Side-chain changes in an antibody Fv against MJ0944

MJ0944 is an uncharacterized protein from Methanocaldococcus jannaschii. The site considered here spans helices, neighboring loops and a little strand, mixing basic, polar and hydrophobic side chains.

Target sequence: MLIGILSKKYVKEILELLNEKGELHFSQIHKEIPTHMSSLNRTLNELVKLGLISKRKEDNKQALPKTYYKLTPLGKKALLLYEVEKIIENSKNNQNIIIQIINGKNHNIINAKIVNIHNK

Starting Fv: VH: QVQLVQSGAEVKKPGASVKVSCKASGYTIDNDSLNWVRQATGQGLEWMGWIIPSDGDTGYAQKFQGRVTMTRNTSISTAYMELSSLRSEDTAVYYCARLGVTDPDDPRDYWGQGTTVTVSS VL: QSVLTQPPSVSAAPGQKVTISCSGSSSLIGGDDLSWYQQLPGTAPKLLIYDISKRASGIPDRFSGSKSGTSATLGITGLQTGDEADYYCGTGDSSNPNKYVFGGGTKLTVL

Here is the predicted structure of the unmutated complex.
């Protein structure tokens, strides 16, 4: 289940980092994520398997090419769930909230905005 | 088959340095880190540090900080560990290893065959 | 400092069961990334168990792993003389992510 994976330790931080920075190689990610190397590797491979990030190796004909990771379109859409969580938590003061997801003519662009919910 | 093949045994005097190589052969390993572990005769395993061979970033155990240098050659699949200011207590078998599992669909580690380093006066 | 503690030795007869414990601080045992390694005489170590309880490739199901509280346990059933080896637990340290820690090792004798 997507929510289950998104709630795992460091997954939010990894996805947000890649969204902000674009494509990064492993050591650049590890500098920002305070977990052991094998645990980070395993989490990244799980995210790749689930289609939330992708990886590629440098095609530079070196014996030890760098592996790069980037956010996929699905991974970028999944970040909306963290925004929805934040919006819901901010509504604890009895504010009514409508979340509107607008898919434009280019359906690779998804936006969410907050409007007040008037009815109970 | 993925193999880690290490350089041969070394005999050194106190105060010298030793450089051990570790070459990966066979399948490309989808692991971005390589660890060095040593074991004195009749003793347990002692972690020394790691290197990310693709970019050369390292992390060392505090005990070896200042005496150990881990490097690699990007033109060949080879990493190196150099230990300086050798003492008799550095006599051990030195392993390169990929510790733990990175691919849950092929869950195994890889260890080199070990390199015996003897430091004698 | 961060230490993983194992009994120095255990023994049992062929066909019997043994367990080997590995205890340490919550920064070591509290995570889910502890591994067990087997080292046969004169050889490099090899992975038996990862992530507390998952078997590595080619490891028979008579090897098992578990965790309770501040202690992890390797279980071996149906002991064979070929199981005579040193066994190590190992894990990353969540309080120092650049650090890996091995237990002191346990010598298994099959009598």
């Amino acid at each position: 289940m997507l929510i289950g994976i998104l709630s795992k330790k460091y997954v939010k931080e990894i996805l947000e980092l890649l969204n902000e920075k674009g494509e990064l190689h492993f050591s650049q990610i590890h500098k920002e994520i305070p977990t052991h190397m094998s645990s980070l590797n395993r989490t990244l491979n799980e995210l790749v398997k689930l289609g939330l990030i992708s990886k590629r190796k440098e095609d530079n004909k070196q014996a030890l090419p760098k592996t790069y990771y980037k956010l996929t379109p699905l991974g970028k859409k999944a970040l909306l769930l963290y925004e929805v969580e934040k919006i819901i938590e901010n509504s604890k003061n009895n504010q009514n909230i409508i979340i509107q997801i607008i898919n434009g003519k280019n359906h690779n662009i998804i936006n969410a905005k907050i409007v007040n919910i008037h009815n109970k | 088959q993925v193999q880690l093949v290490q350089s041969g045994a070394e005999v050194k005097k106190p105060g010298a340095s030793v450089k051990v190589s570790c070459k990966a052969s066979g399948y490309t390993i989808d692991n971005d880190s390589l660890n060095w572990v040593r074991q004195a005769t009749g003793q347990g395993l002692e972690w020394m540090g790691w290197i990310i061979p693709s970019d050369g970033d390292t992390g060392y155990a505090q005990k070896f900080q200042g005496r150990v240098t881990m490097t690699r050659n990007t033109s060949i699949s080879t990493a190196y560990m150099e230990l300086s200011s050798l003492r008799s207590e550095d006599t051990a078998v030195y392993y390169c290893a990929r510790l733990g599992v990175t691919d849950p669909d092929d869950p195994r580690d890889y260890w080199g065959q070990g390199t015996t380093v003897t430091v004698s006066s | 400092q961060s230490v993983l503690t194992q009994p120095p030795s255990v023994s049992a007869a062929p066909g019997q069961k043994v367990t080997i414990s590995c205890s340490g601080s919550s920064s070591l045992i509290g995570g889910d990334d502890l591994s067990w390694y087997q080292q046969l005489p004169g050889t490099a170590p090899k992975l038996l168990i990862y992530d507390i309880s998952k078997r590595a490739s080619g490891i028979p199901d008579r090897f098992s792993g578990s965790k309770s509280g501040t202690s992890a346990t390797l279980g071996i059933t149906g002991l064979q003389t070929g199981d005579e080896a040193d066994y190590y637990c190992g894990t990353g340290d969540s309080s120092n992510p650049n650090k890996y820690v091995f237990g002191g090792g346990t010598k298994l004798t099959v009598l």

All structures were computer models, and every effect on binding was predicted from them, not measured. Numbering is sequential along each chain. Each design was made from the best one so far, called the parent.

At the start, heavy-chain W50 and I52 lay against target M37, and heavy-chain D55 hydrogen-bonded to target H25 and S27. The third heavy-chain loop met target N41, R42 and N45, while light-chain D51 formed a salt bridge with that arginine.

Heavy-chain S54->E/D55->S/T102->S was probably disfavored by the calculation. Serine at position 55 kept the hydrogen bond to target S27 but lost the one to H25. New bonds from positions 54 and 102 to the target backbone apparently did not compensate, and the starting design remained the parent.

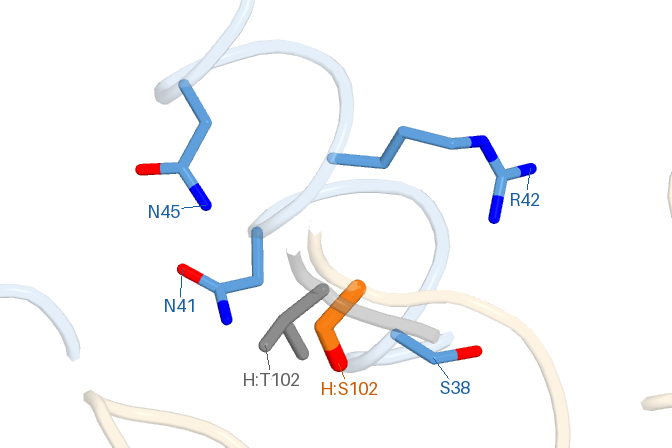
Heavy-chain T102->S is shown near target N41, R42 and N45, with the old side chain gray, the new one orange and target residues blue. The close-ups each come from a single predicted structure, whose polar contacts are dashed; the text follows the consensus of the predictions, so the two can differ.

With heavy-chain I29->L/D55->V/P107->I, predicted affinity rose slightly. The valine traded hydrogen bonds for packing against target H25 and K66, suggesting that position 55 did not need a polar group. The leucine only grazed target L64, and the isoleucine made no steady contact. This design became the parent.

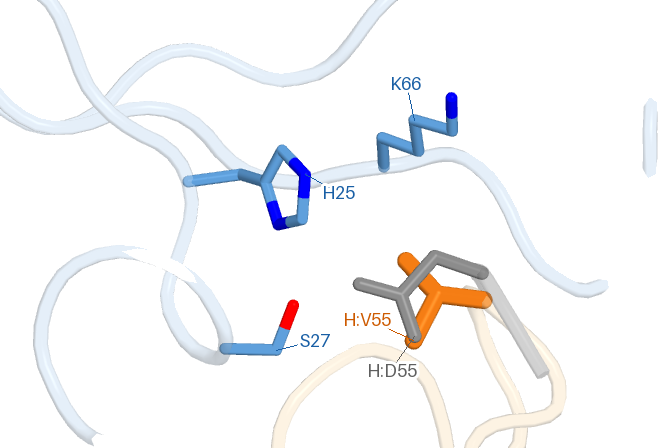
Heavy-chain D55->V is shown with target H25, S27 and K66.

Heavy-chain D32->L/T102->N with light-chain D51->L was predicted to destabilize the complex greatly. No reliable pose emerged. The two aspartates had supplied a hydrogen bond to target N41 and the salt bridge to R42, neither of which a leucine side chain can make.

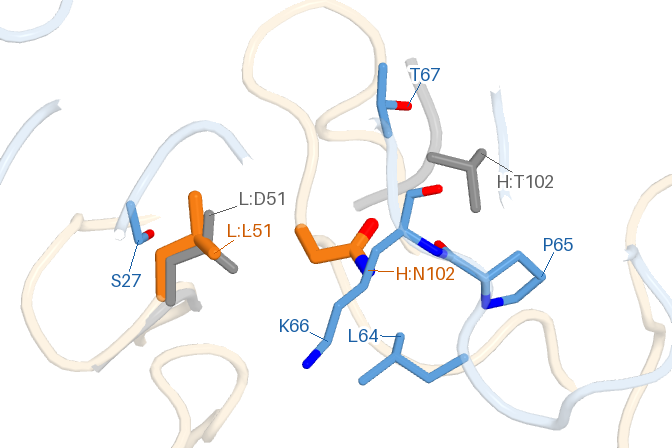
Heavy-chain T102->N and light-chain D51->L appear with target S27 and L64 to T67, the parent overlaid on the new pose.

Heavy-chain S33->G/T102->V/R108->M left computed binding about the same and was not kept. Valine preserved the threonine's packing and its backbone bonds to target R42 and N45, so the hydroxyl seemed dispensable. The glycine loosened contact with target M37, and position 108 stayed out of the interface.

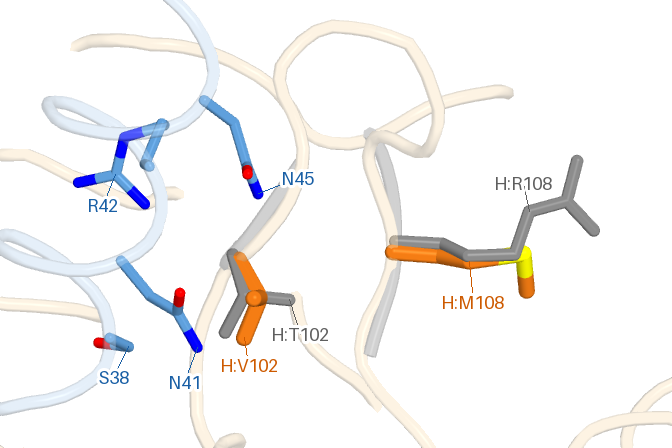
Heavy-chain T102->V/R108->M is shown with target S38, N41, R42 and N45.

Predicted affinity fell sharply with heavy-chain V55->T/T102->I and light-chain I29->M. The binder could not be placed with confidence, leaving the cause unclear. Isoleucine may have been too bulky where threonine had fitted against target S38 and N41.

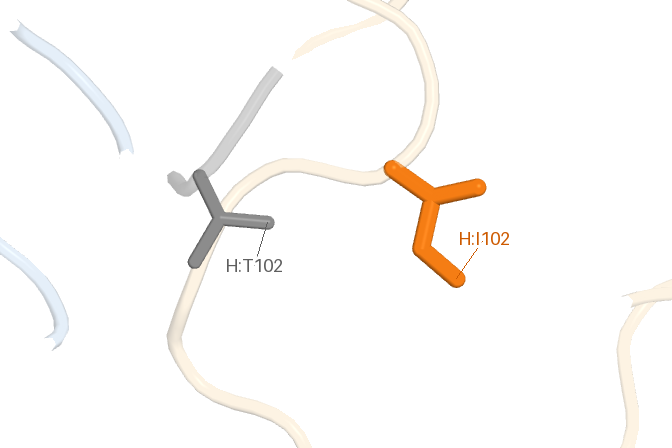
Heavy-chain T102->I is shown with the parent overlaid on the new pose.

Heavy-chain N31->D/T102->V/P104->D was expected to enhance affinity. Position 31 gave up a hydrogen bond to target Y69 and gained bonds to H25 and to both the side chain and backbone of T67. That cluster of donors plausibly suited a carboxylate. The valine rested against target R42 and N45, while position 104 lost its contacts. All three changes were carried forward.

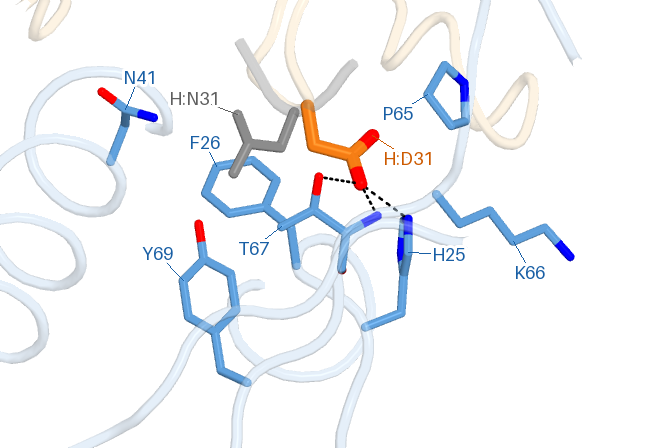
Heavy-chain N31->D is shown among target H25, F26, T67 and Y69.

Heavy-chain I52->F/V102->I/I107->E was strongly disfavored by the calculation. The binder adopted a different pose, with the phenylalanine against target H30 instead of F26, S27 and M37. In the parent, heavy-chain I107 had come to rest on target R42, and glutamate made no lasting contact there despite its complementary charge.

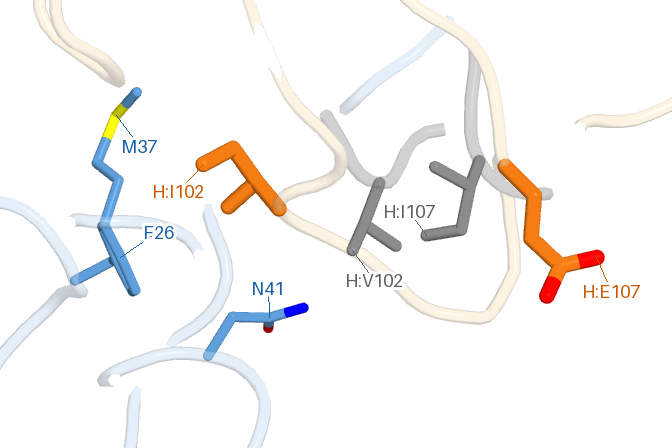
Heavy-chain V102->I/I107->E appears with target F26, M37 and N41, the parent overlaid on the new pose.

Computed binding went far down with heavy-chain T28->W/D32->E and light-chain Y50->R. The original residues had touched target A63, N41 and R42, respectively. No trustworthy pose was found, but placing an arginine beside target R42 could have introduced repulsion.

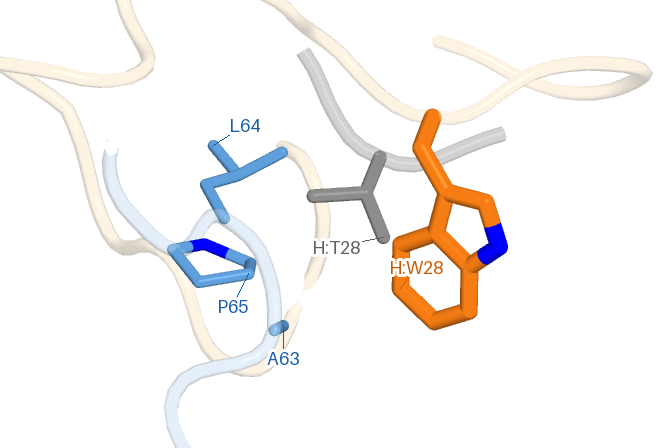
Heavy-chain T28->W is shown beside target A63, L64 and P65.

Heavy-chain I52->F/V102->T/I107->Y was expected to reduce affinity greatly. The pose changed, the phenylalanine again lay on target H30, and positions 102 and 107 both left target R42. The repeated displacement suggested that an aromatic ring fitted poorly at position 52.

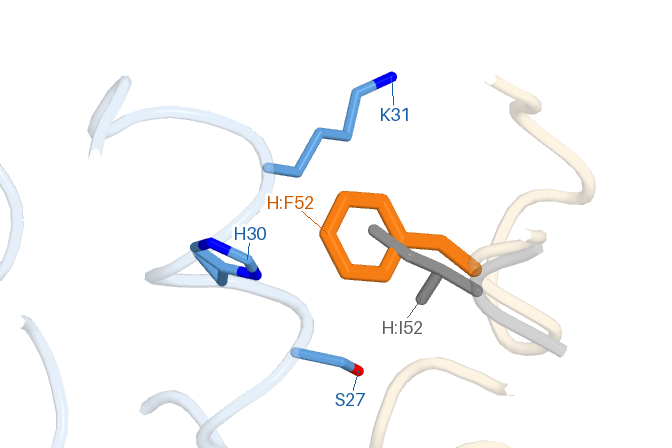
Heavy-chain I52->F appears with target S27, H30 and K31, the parent overlaid on the new pose.

Predicted affinity fell with heavy-chain D31->N/I107->E and light-chain S94->D. In a shifted pose, the asparagine returned to target Y69 at the expense of the bonds to H25 and T67, and position 107 lost its packing on target R42. The new light-chain aspartate bonded to target H36, apparently too little to offset this.

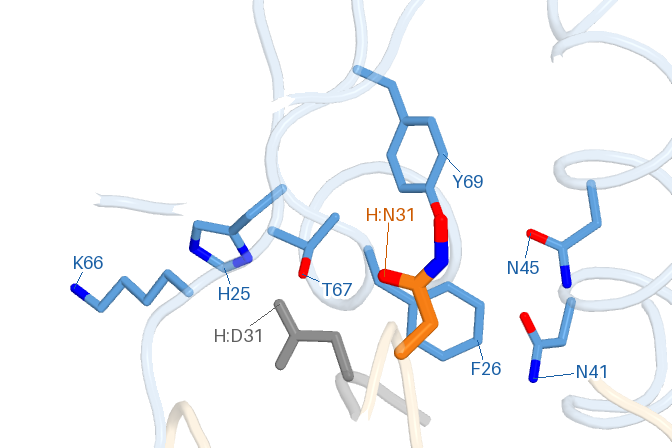
Heavy-chain D31->N is shown with target H25, F26, T67 and Y69.

Heavy-chain W50->V/P53->M with light-chain G92->N was predicted to destabilize the complex severely. The tryptophan had covered target M37, and the proline had touched target L64. Losing that hydrophobic packing was a plausible cause, although the new pose was too uncertain to interpret.

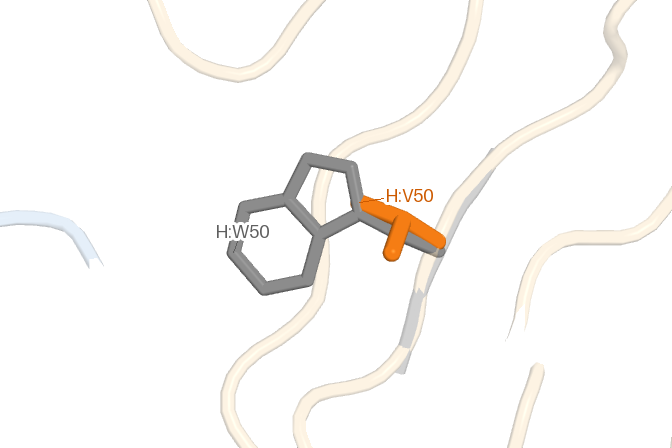
Heavy-chain W50->V is shown with the parent overlaid on the new pose.

Computed binding went down with heavy-chain S33->I/S54->Y and light-chain D51->Q. The larger heavy-chain residues added packing, but the pose shifted and heavy-chain positions 31 and 54 both lost hydrogen bonds to target H25. The glutamine bonded to target E46 in place of the R42 salt bridge. Extra packing seemed a poor substitute for these polar pairings.

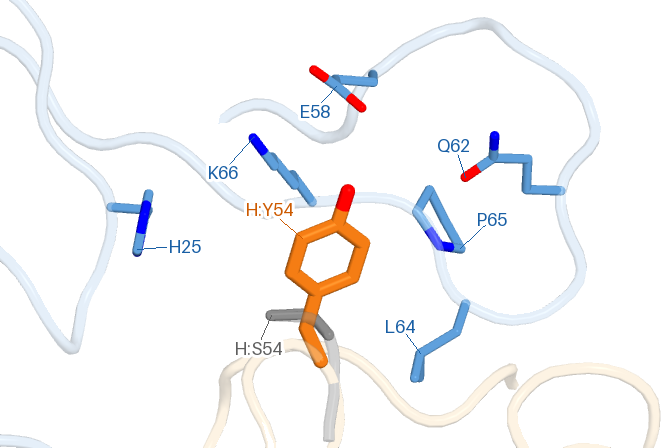
Heavy-chain S54->Y is shown near target H25, L64, P65 and K66.

Heavy-chain S33->G with light-chain S94->D/K99->G was predicted to stabilize the complex. This time the aspartate formed a salt bridge with target K9, perhaps helped by removal of the lysine from its own loop. Heavy-chain W50 and I52 gained packing on target H30, and heavy-chain N35 bonded to target H36, possibly because glycine at position 33 made room. This design became the parent.

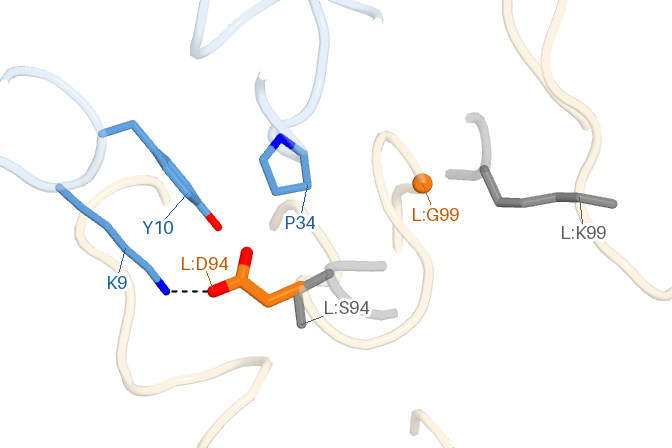
Light-chain S94->D/K99->G is shown with target K9, Y10 and P34.

With heavy-chain D31->N/G33->S/I107->E, predicted affinity fell steeply. The asparagine again swapped target H25 for Y69, and the glutamate did not engage target R42. Serine regained contact with target M37, but the recently acquired contacts with H30 and H36 disappeared.

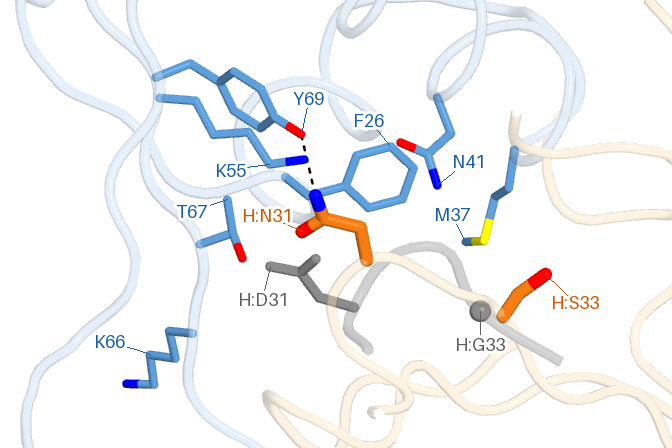
Heavy-chain D31->N/G33->S is shown with target F26, M37, T67 and Y69.

Heavy-chain V101->S with light-chain D51->W/D94->V was heavily disfavored by the calculation. The salt bridges to target R42 and K9 were both lost, as was the packing of position 101 on target N41. The tryptophan spread across target I5, K8, T43 and E46, but broad contact apparently could not replace charge pairing.

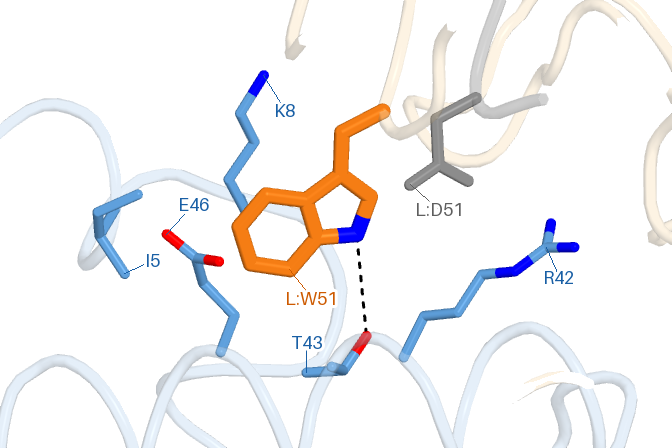
Light-chain D51->W is shown among target I5, K8, R42, T43 and E46.

Heavy-chain D31->I with light-chain D94->Y/N98->P was expected to reduce affinity. Each change exchanged polar interactions for packing. Isoleucine left target H25 and T67 for L64, tyrosine gave up the bridge to target K9, and proline lost the asparagine's hydrogen bonds to the target backbone at H30, I33 and T35.

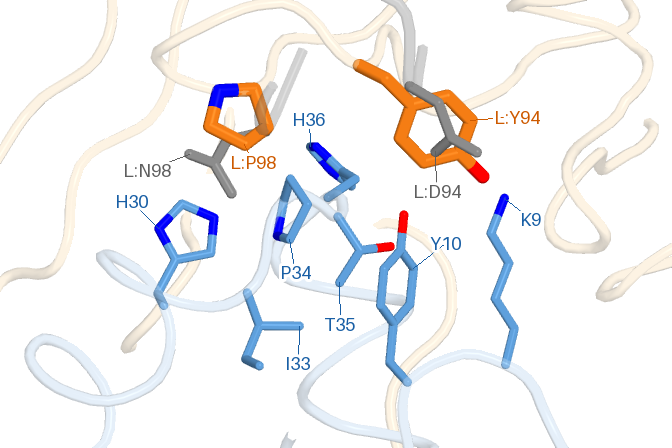
Light-chain D94->Y/N98->P is shown with target K9, Y10, H30, P34 and T35.

Computed binding went down with heavy-chain D31->N/V55->T/V102->T. The asparagine bonded to target N41 and Y69 rather than H25 and T67. Threonine at position 55 leaned on target S27 and K66, while the one at 102 lost packing on target R42, suggesting that a methyl served better there than a hydroxyl.

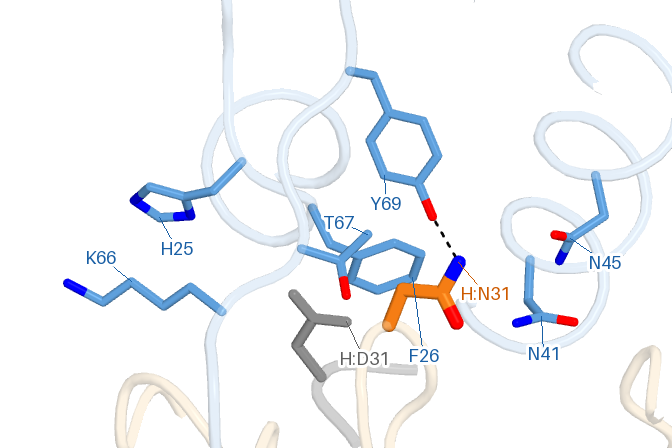
Heavy-chain D31->N is shown near target H25, N41, T67 and Y69.

Heavy-chain G33->M/D57->E with light-chain D51->Y was predicted to destabilize the complex greatly. No dependable pose resulted. The replaced aspartates had paired with target K31 and R42. Tyrosine could not preserve the latter bridge, and methionine may have crowded target M37.

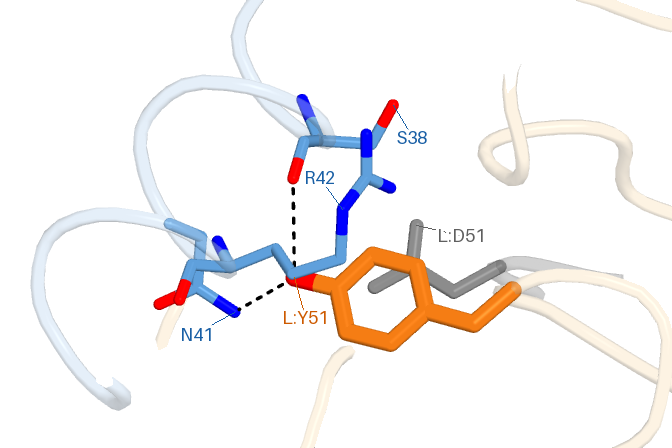
Light-chain D51->Y appears with target S38, N41 and R42, the parent overlaid on the new pose.

The best design overall carried heavy-chain I29->L/N31->D/S33->G/D55->V/T102->V/P104->D/P107->I and light-chain S94->D/K99->G. Its predicted affinity was far above that of the start, and its interface was modelled with moderate confidence.

Final Fv: VH: QVQLVQSGAEVKKPGASVKVSCKASGYTLDDDGLNWVRQATGQGLEWMGWIIPSVGDTGYAQKFQGRVTMTRNTSISTAYMELSSLRSEDTAVYYCARLGVVDDDDIRDYWGQGTTVTVSS VL: QSVLTQPPSVSAAPGQKVTISCSGSSSLIGGDDLSWYQQLPGTAPKLLIYDISKRASGIPDRFSGSKSGTSATLGITGLQTGDEADYYCGTGDDSNPNGYVFGGGTKLTVL

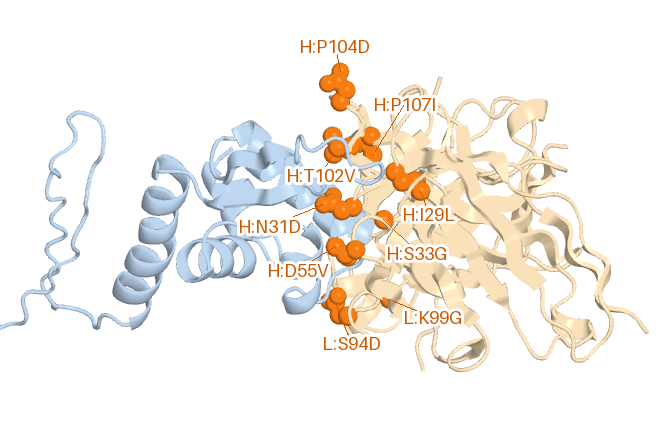
The final complex is shown with the target pale blue, the binder pale orange and side chains that differ from the start as orange spheres.

Because changes came in groups, the preference at any one position remained an inference. The predictions favored aspartates facing the target's basic residues: light-chain D51 and D94 against target R42 and K9, alongside heavy-chain D30 and D57 against target K57 and K31. They also favored short hydrogen-bonding side chains, with heavy-chain D31 at target H25 and T67, heavy-chain D32 at target N41, and light-chain N98 along the target backbone. Packing came from heavy-chain W50 and I52 around target F26, H30 and M37, and from heavy-chain V102 and I107 and light-chain Y50 on target R42.

The calculation disfavored designs that removed the charge at light-chain 51 or heavy-chain 31, added bulk at heavy-chain 33, 52 or 102, or put glutamate at heavy-chain 107. Above all, it favored keeping well-placed salt bridges and hydrogen bonds over trading them for more packing.